Side-chain swaps in a minibinder against a hemerythrin-like protein

The target was a hemerythrin-like domain-containing protein from leotiomyceta.

Target sequence: MAPATGTTSGPWADGPWPLIETPSKTQDISKHEALYIANEMAFAHNAMLRGLNALYLQAEQITESQDIADYLVFLRSWAGWVSHHHTLEEEQMFPQFEGVMKKPNFLEGNVNEHHAFQPILKQLLAYGTDTKPIEYNASTVCSLIEQMAPSFREHLANEITSLMSMEPYDGPALLKVYKDCEAEAGKQDKNVIPPMVLGLRDITFEGGNQWPAMPPFSTHFVHYLFARKHAGAWRFLPSDTWGNPRPLAFGKP

Starting binder: SYKKYLRKEIRELVDQFFKAAGNTSEKQKAGAIRFLLPDENYSEQELEEIAAFAKIILEEVKAAN

A model of the two together, with the target as the first chain:
Amino acid sequence: MAPATGTTSGPWADGPWPLIETPSKTQDISKHEALYIANEMAFAHNAMLRGLNALYLQAEQITESQDIADYLVFLRSWAGWVSHHHTLEEEQMFPQFEGVMKKPNFLEGNVNEHHAFQPILKQLLAYGTDTKPIEYNASTVCSLIEQMAPSFREHLANEITSLMSMEPYDGPALLKVYKDCEAEAGKQDKNVIPPMVLGLRDITFEGGNQWPAMPPFSTHFVHYLFARKHAGAWRFLPSDTWGNPRPLAFGKP
Amino acid sequence: SYKKYLRKEIRELVDQFFKAAGNTSEKQKAGAIRFLLPDENYSEQELEEIAAFAKIILEEVKAAN
């Protein structure tokens, strides 16, 4: 008879790759729409980092075929979300920001940073999509994550600084670009992206926050309806649907 | 079609949510509708599930006031 391990003390998805300090911690982001945009992206980037940490910390702790299958759904959902995020930046958001600013290469450096991790991200997406549970090798996933994570985190942080540097330019026009891209992101599979992203957030971060802004009632629809299709995958998430952080369910104490 | 009918029913339920909650924001209502009914093709079963859950939430909102 196995003893109850019983621990609820961790691990937490705040590491090993640390979260990014948001602009709102040290500045009045209501001053300009570029600061608001940078702040929103910092919270989204932290959700990506919490997902990366959760995937990394739990990869070696799953042994049952169904748990592995559910982990692979989370892996490909995360990798697909991050891939879509950067595609939207390259194809729509950044060119349109540059158009507003009349600065055609303003964000070229940030686009170039994507090249350092995109090939590995594509391998993670393929692994989560094509691997049968019986073929699962935790060392393969951990190695891929370790290869991409330093440049990925560096990029996520550098981008925030670049977005803040848009402050001299037309704030309302920049915000329009951002909101249009947000609407495009909202067209993703609601059985996948909203359940995952809401469970990747941490509402206690930096003393408390309300990211992301959700339409009234939508969090209840996510929790009680849309999360059902892939419910097993969402067991790996570092928060509940309301963003309350929790110890990783398959984490090594 | 049946899908058209269900989409209309869902929009009407969202209107009732906002009325029952005392929320007059047309912007927030439009956002909720876009969340529930994006420009994707849902199956009849998916639309039925959305409508059924919307009715449950509406009853809970009414009971809370």
């Amino acid at each position: 008879m196995a003893p109850a391990t019983g621990t609820t003390s961790g691990p937490w998805a705040d590491g090993p790759w640390p979260l990014i300090e948001t602009p709102s911690k040290t500045q009045d982001i209501s001053k300009h729409e570029a600061l608001y945009i940078a702040n929103e992206m910092a919270f989204a980037h932290n959700a990506m980092l919490r997902g990366l940490n959760a995937l990394y910390l739990q990869a070696e702790q799953i042994t049952e075929s169904q748990d592995i299958a559910d982990y692979l759904v989370f892996l490909r959902s995360w990798a697909g979300w991050v891939s879509h995020h950067h595609t939207l930046e390259e194809e729509q958001m950044f060119p349109q920001f540059e158009g507003v600013m009349k600065k055609p290469n303003f964000l070229e450096g940030n686009v170039n940073e994507h090249h350092a991790f995109q090939p590995i991200l594509k391998q993670l997406l393929a692994y989560g999509t094509d691997t049968k549970p019986i073929e699962y090798n935790a060392s393969t996933v951990c190695s891929l994550i370790e290869q991409m994570a330093p440049s990925f985190r560096e990029h996520l942080a550098n981008e925030i600084t670049s977005l803040m540097s848009m402050e001299p330019y037309d704030g309302p026009a920049l915000l329009k670009v951002y909101k249009d891209c947000e609407a495009e992101a909202g067209k993703q599979d609601k059985n996948v992206i909203p359940p995952m992203v809401l469970g990747l957030r941490d509402i206690t971060f930096e003393g408390g926050n309300q990211w992301p802004a959700m339409p009234p009632f939508s969090t209840h629809f996510v929790h009680y309806l849309f999360a059902r299709k892939h419910a097993g995958a969402w067991r790996f998430l570092p928060s509940d649907t309301w963003g309350n952080p929790r110890p990783l369910a398959f984490g090594k104490p | 079609s049946y899908k058209k009918y269900l989409r209309k029913e869902i929009r009407e339920l969202v209107d009732q949510f906002f009325k029952a909650a005392g929320n007059t924001s047309e912007k927030q209502k439009a956002g909720a509708i876009r969340f529930l009914l994006p420009d994707e093709n849902y199956s009849e079963q998916e639309l039925e599930e959305i409508a059924a859950f919307a009715k449950i939430i509406l009853e809970e909102v009414k009971a809370a006031n």

All structures and binding outcomes here are computer predictions, based on a model's assessment of the interface, and none was measured.

1. The first candidate carried F35S in binder helix 2, where the phenylalanine had packed against target P194, S218, V222 and F226. Following F35S, the target was predicted to be bound far worse than by the starting design. No reliable pose emerged, probably because a small, polar serine could not fill the ring's largely nonpolar site.

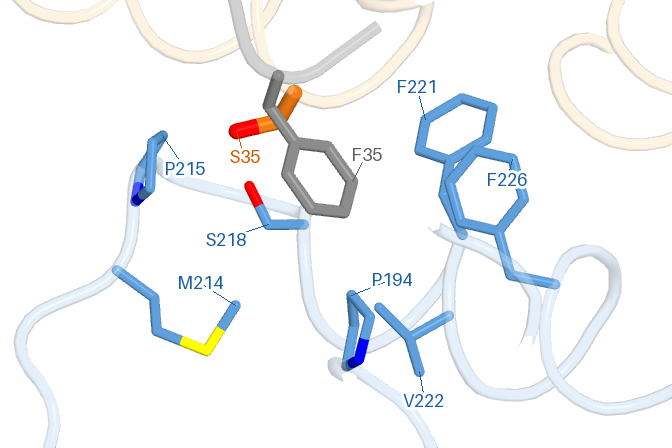
F35S near target P194, S218, V222 and F226, with the old side chain gray, the new one orange and target residues blue. In every panel, a dashed line is a polar contact in that particular model; the discussion ignores those that don't recur across predictions.

2. In A21I+F53V, binder A21 in helix 1 had grazed target F217, while F53 in helix 3 had rested on target F221 and Y224. The prediction flagged little change in affinity, and the starting design was retained. I21 reached target P216, and V53 met F221 and L225. Binder I57 also gained target H220, and binder E60 hydrogen-bonded to Y224. These additions may have offset the loss of the ring.

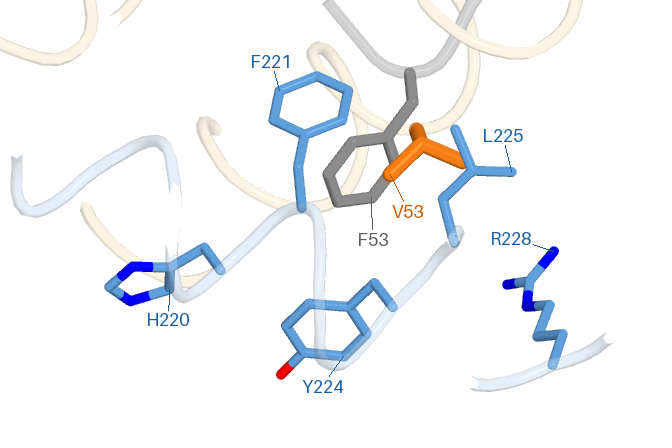
F53V with target H220, F221, Y224, L225 and R228.

3. F17W+A54W enlarged two binder residues: F17 in helix 1 had touched target F217 and F221, and A54 in helix 3 had also touched F221. Introducing the pair sharply lowered predicted affinity. The binder could not be placed with confidence. Crowding around target F221 was a plausible cause, though either tryptophan could have been responsible.

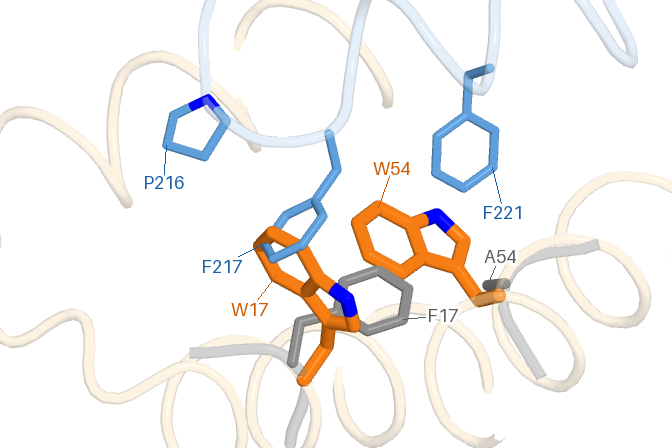
F17W+A54W laid onto the earlier design's pose, with target P216, F217 and F221.

4. I50L+F53W altered binder helix 3, where I50 had contacted target F226 and F53 had contacted F221 and Y224. For this candidate, binding was expected to be weaker than the starting design's. Its pose was uncertain. The shifted branch of leucine or the larger ring of tryptophan may have fitted poorly, but their effects could not be separated.

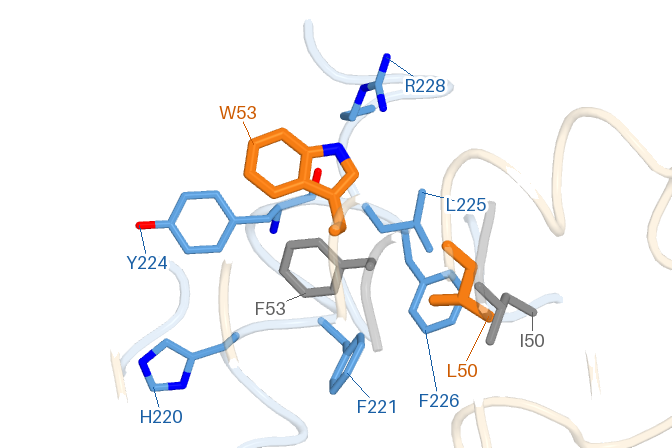
I50L+F53W with target H220, F221, Y224, L225, F226 and R228.

5. F17M replaced the binder ring lying against target F217 and F221 with a flexible chain. Following this swap, the modelled binder held the target far less well than the starting design did. There was no dependable pose to inspect. Methionine is hydrophobic, so the loss suggested that the two target rings needed something more, perhaps a flat aromatic partner.

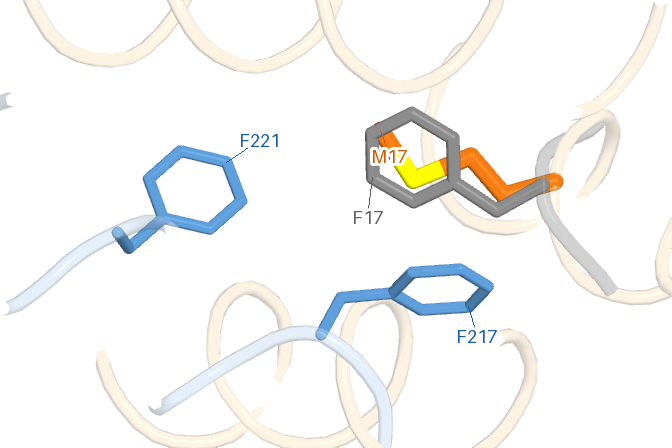
F17M overlaid on the earlier design's pose, beside target F217 and F221.

6. F17I put a branched aliphatic residue in place of the same binder ring, next to target F217 and F221. The swap was flagged for a large predicted loss of affinity. Again the model settled on no convincing arrangement. Isoleucine carries its bulk near the backbone and probably lacked both the reach and the flat face of phenylalanine.

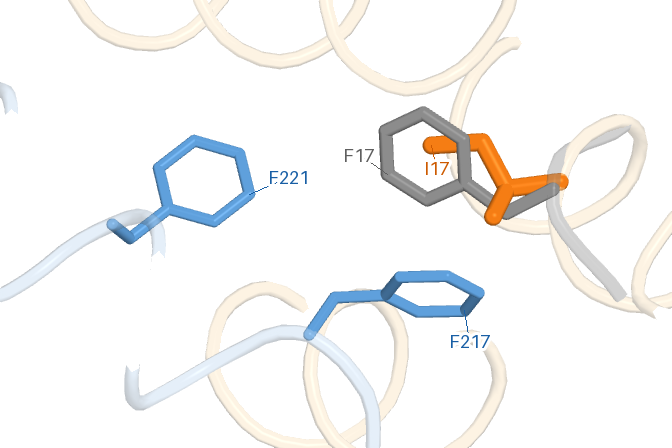
F17I overlaid on the earlier design's pose, beside target F217 and F221.

7. E49D shortened an acidic side chain in binder helix 3 that had only brushed target L225. Introducing it raised predicted affinity, and this candidate became the best design so far. D49 packed against L225, and binder F35 added target M214, although binder Y42 lost its hydrogen bond to target K190. The shorter side chain may have allowed closer seating while preserving the charge.

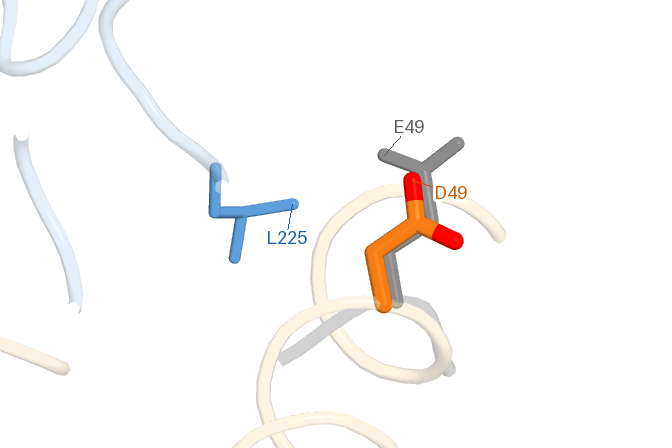
E49D beside target L225.

8. With E49D carried forward, F53Y added a hydroxyl to a binder ring that now lay against target H220, F221 and Y224. For this candidate, expected binding was weaker than that of the best design so far. Y53 packed against target Y224, L225 and R228 and hydrogen-bonded to R228, while binder I57 gained target H220. However, binder F35, D49 and I50 lost their respective contacts with target P194, L225 and F226. The new hydrogen bond apparently did not repay the lost packing.

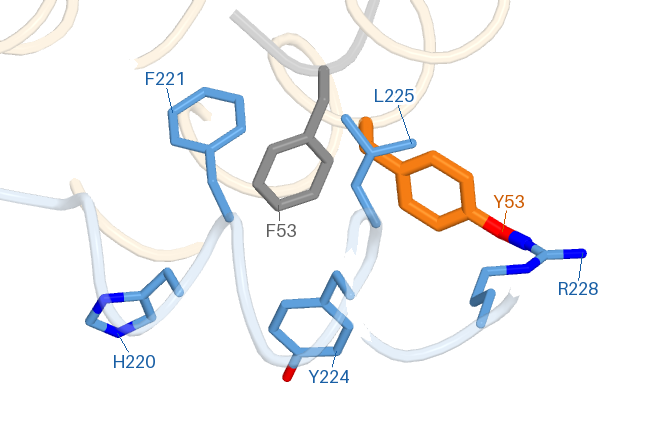
F53Y with target H220, F221, Y224, L225 and R228.

9. F35Y added a hydroxyl to the binder ring surrounded by target P194, M214, S218, V222 and F226. Following F35Y, the target was predicted to be bound much more weakly than by the best design so far. No trustworthy pose resulted. Burying a hydroxyl in these mostly nonpolar surroundings may have been costly, or there may have been no room at the ring's tip.

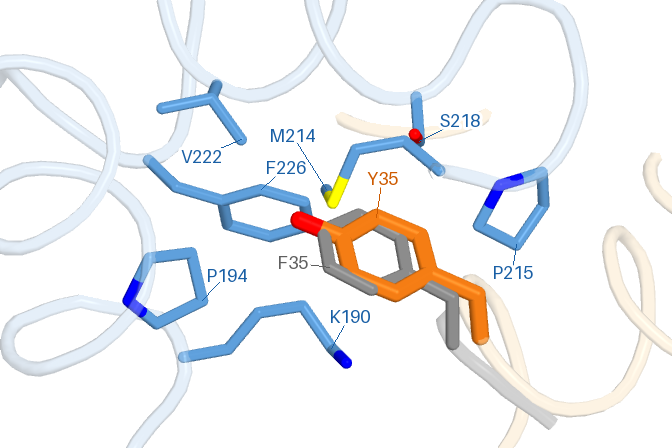
F35Y among target K190, P194, M214, P215, S218, V222 and F226.

10. F17Y+N23T changed the binder ring facing target F217 and F221, together with a binder loop residue that had scarcely reached target P216. The prediction flagged a steep drop in affinity, and the contacts could not be assigned reliably. The tyrosine was the likelier cause, given the earlier results at position 17, but a contribution from N23T could not be excluded.

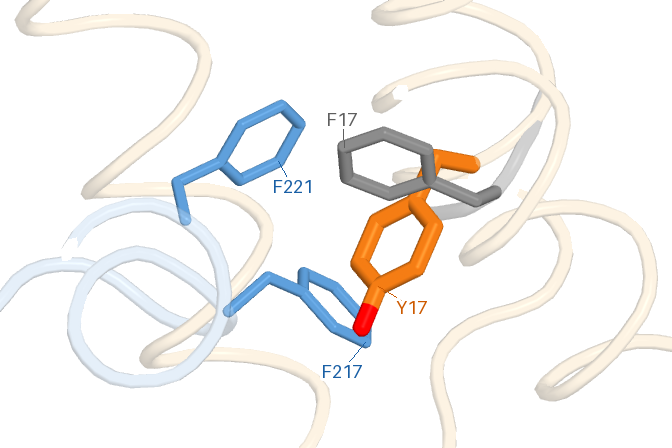
F17Y laid onto the earlier design's pose, with target F217 and F221.

11. D49L exchanged the binder aspartate resting against target L225 for a hydrophobic residue. Introducing it greatly lowered computed affinity and left the pose unresolved. Pairing two leucines might have looked attractive, and the contacts did not explain the loss. Since both aspartate and glutamate fared better, charge or polarity probably mattered here.

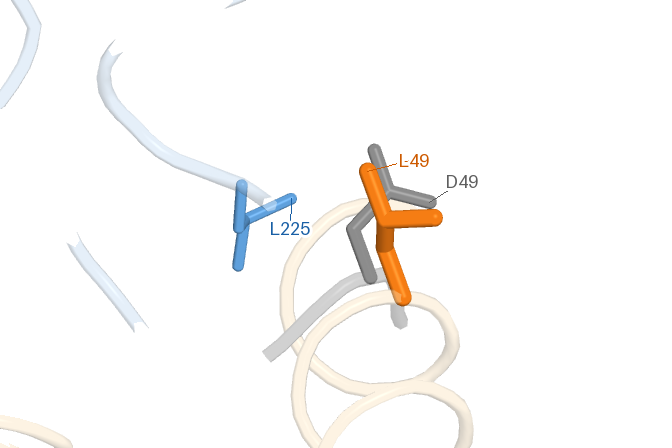
D49L beside target L225.

12. I57L moved the branch point of a side chain in binder helix 3 that had touched target F217 and F221. For this candidate, binding was expected to be stronger than that of the best design so far, and I57L was kept alongside E49D. L57 retained both phenylalanine contacts and added target H220, while binder D49 drew away from target L225. Leucine's shape may have suited this aromatic surface, and its greater preference for helices may also have helped.

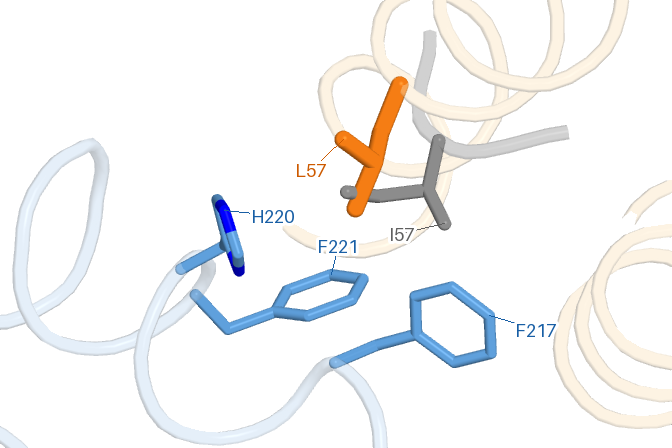
I57L with target F217, H220 and F221.

13. In A32L+F53Y, binder A32 in helix 2 had made only glancing contact with target P215 and P216, while F53 had packed against H220, F221 and Y224. Following these swaps, the target was predicted to be bound far better than by the best design so far, and both were carried forward. L32 packed against target P215, F217 and S218, and Y53 kept the phenylalanine's partners. Leucine plausibly filled a gap, and the tyrosine sat differently than in candidate 8. Neither swap could take sole credit, because A32L was never tried alone and the binder now also carried L57.

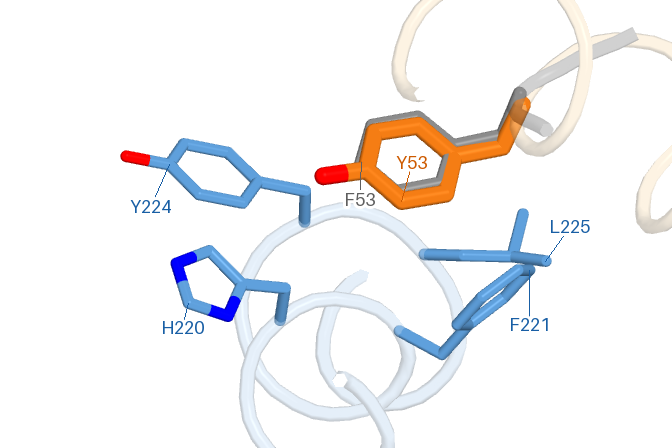
F53Y with target H220, F221, Y224 and L225.

14. F35W enlarged the binder ring that contacted target P194, M214, S218, V222 and F226. The swap was flagged as roughly neutral for predicted affinity and was not kept. W35 preserved those contacts, added target K190, P215 and F221, and hydrogen-bonded through its backbone to K190. The site seemed to accept a larger, mostly nonpolar ring, but the extra contacts brought no evident benefit.

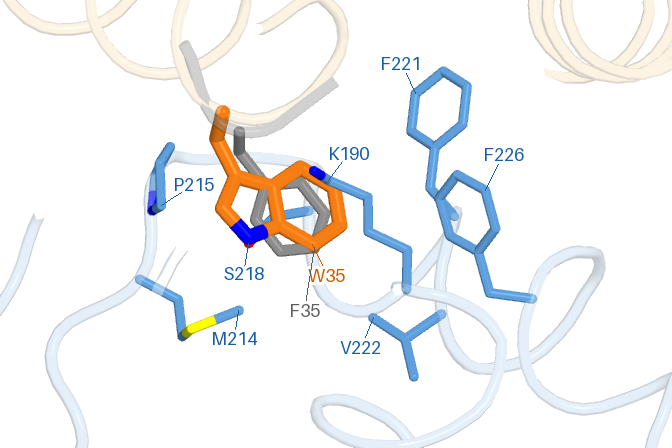
F35W among target K190, M214, P215, S218, F221, V222 and F226.

15. P38H+E40Q altered a binder loop, where P38 had lightly touched target G186, K187 and K190, and E40 had leaned on K187. Introducing the pair left predicted affinity about the same, so it was not adopted. H38 packed against K187 and hydrogen-bonded to K190 and the backbone of G186. Q40 made no lasting target contact, and binder L32 gained target F221. The new bonds may merely have balanced the removal of a negative charge near the target's lysines.

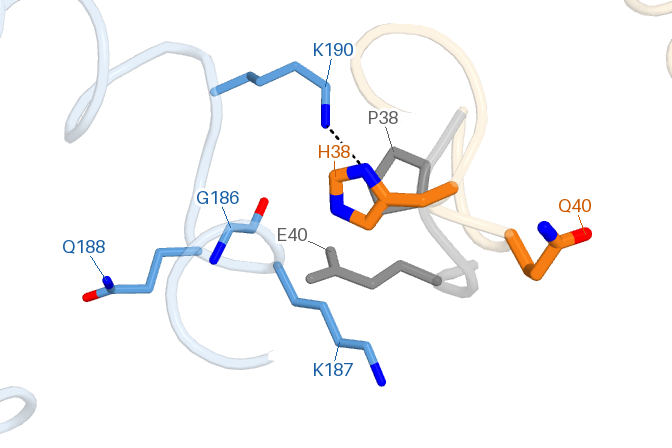
P38H+E40Q with target G186, K187, Q188 and K190.

The best design overall was candidate 13, carrying A32L+E49D+F53Y+I57L. Its interface was modelled with confidence, and it was predicted to bind far better than the starting design.

Final binder: SYKKYLRKEIRELVDQFFKAAGNTSEKQKAGLIRFLLPDENYSEQELEDIAAYAKILLEEVKAAN

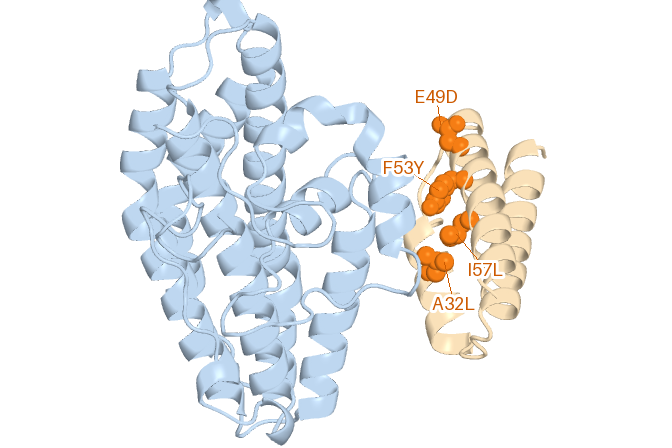
The whole final complex, with the target pale blue, the binder pale orange and the side chains of A32L+E49D+F53Y+I57L as orange spheres.

The predictions favored a closely fitted hydrophobic face against the target's stretch from M214 to F226, especially F217 and F221. Binder position 17 did best with phenylalanine, and position 35 with phenylalanine or tryptophan. Leucine was preferred at 57, aspartate at 49, and leucine at 32 in combination with tyrosine at 53. Binder F18, L36, I50, A54 and V61 completed the nonpolar face, with Q28 against target P216, and binder E40 and Y42 against target K187 and K190.

The predictions argued against methionine or isoleucine at binder position 17, serine or tyrosine at 35, and leucine at 49. Larger rings at 17, tryptophan at 53 or 54, and leucine at 50 were also suspect, though tried only in pairs. Overall, this target appeared to reward well-matched side-chain shape more than additional hydrogen bonds.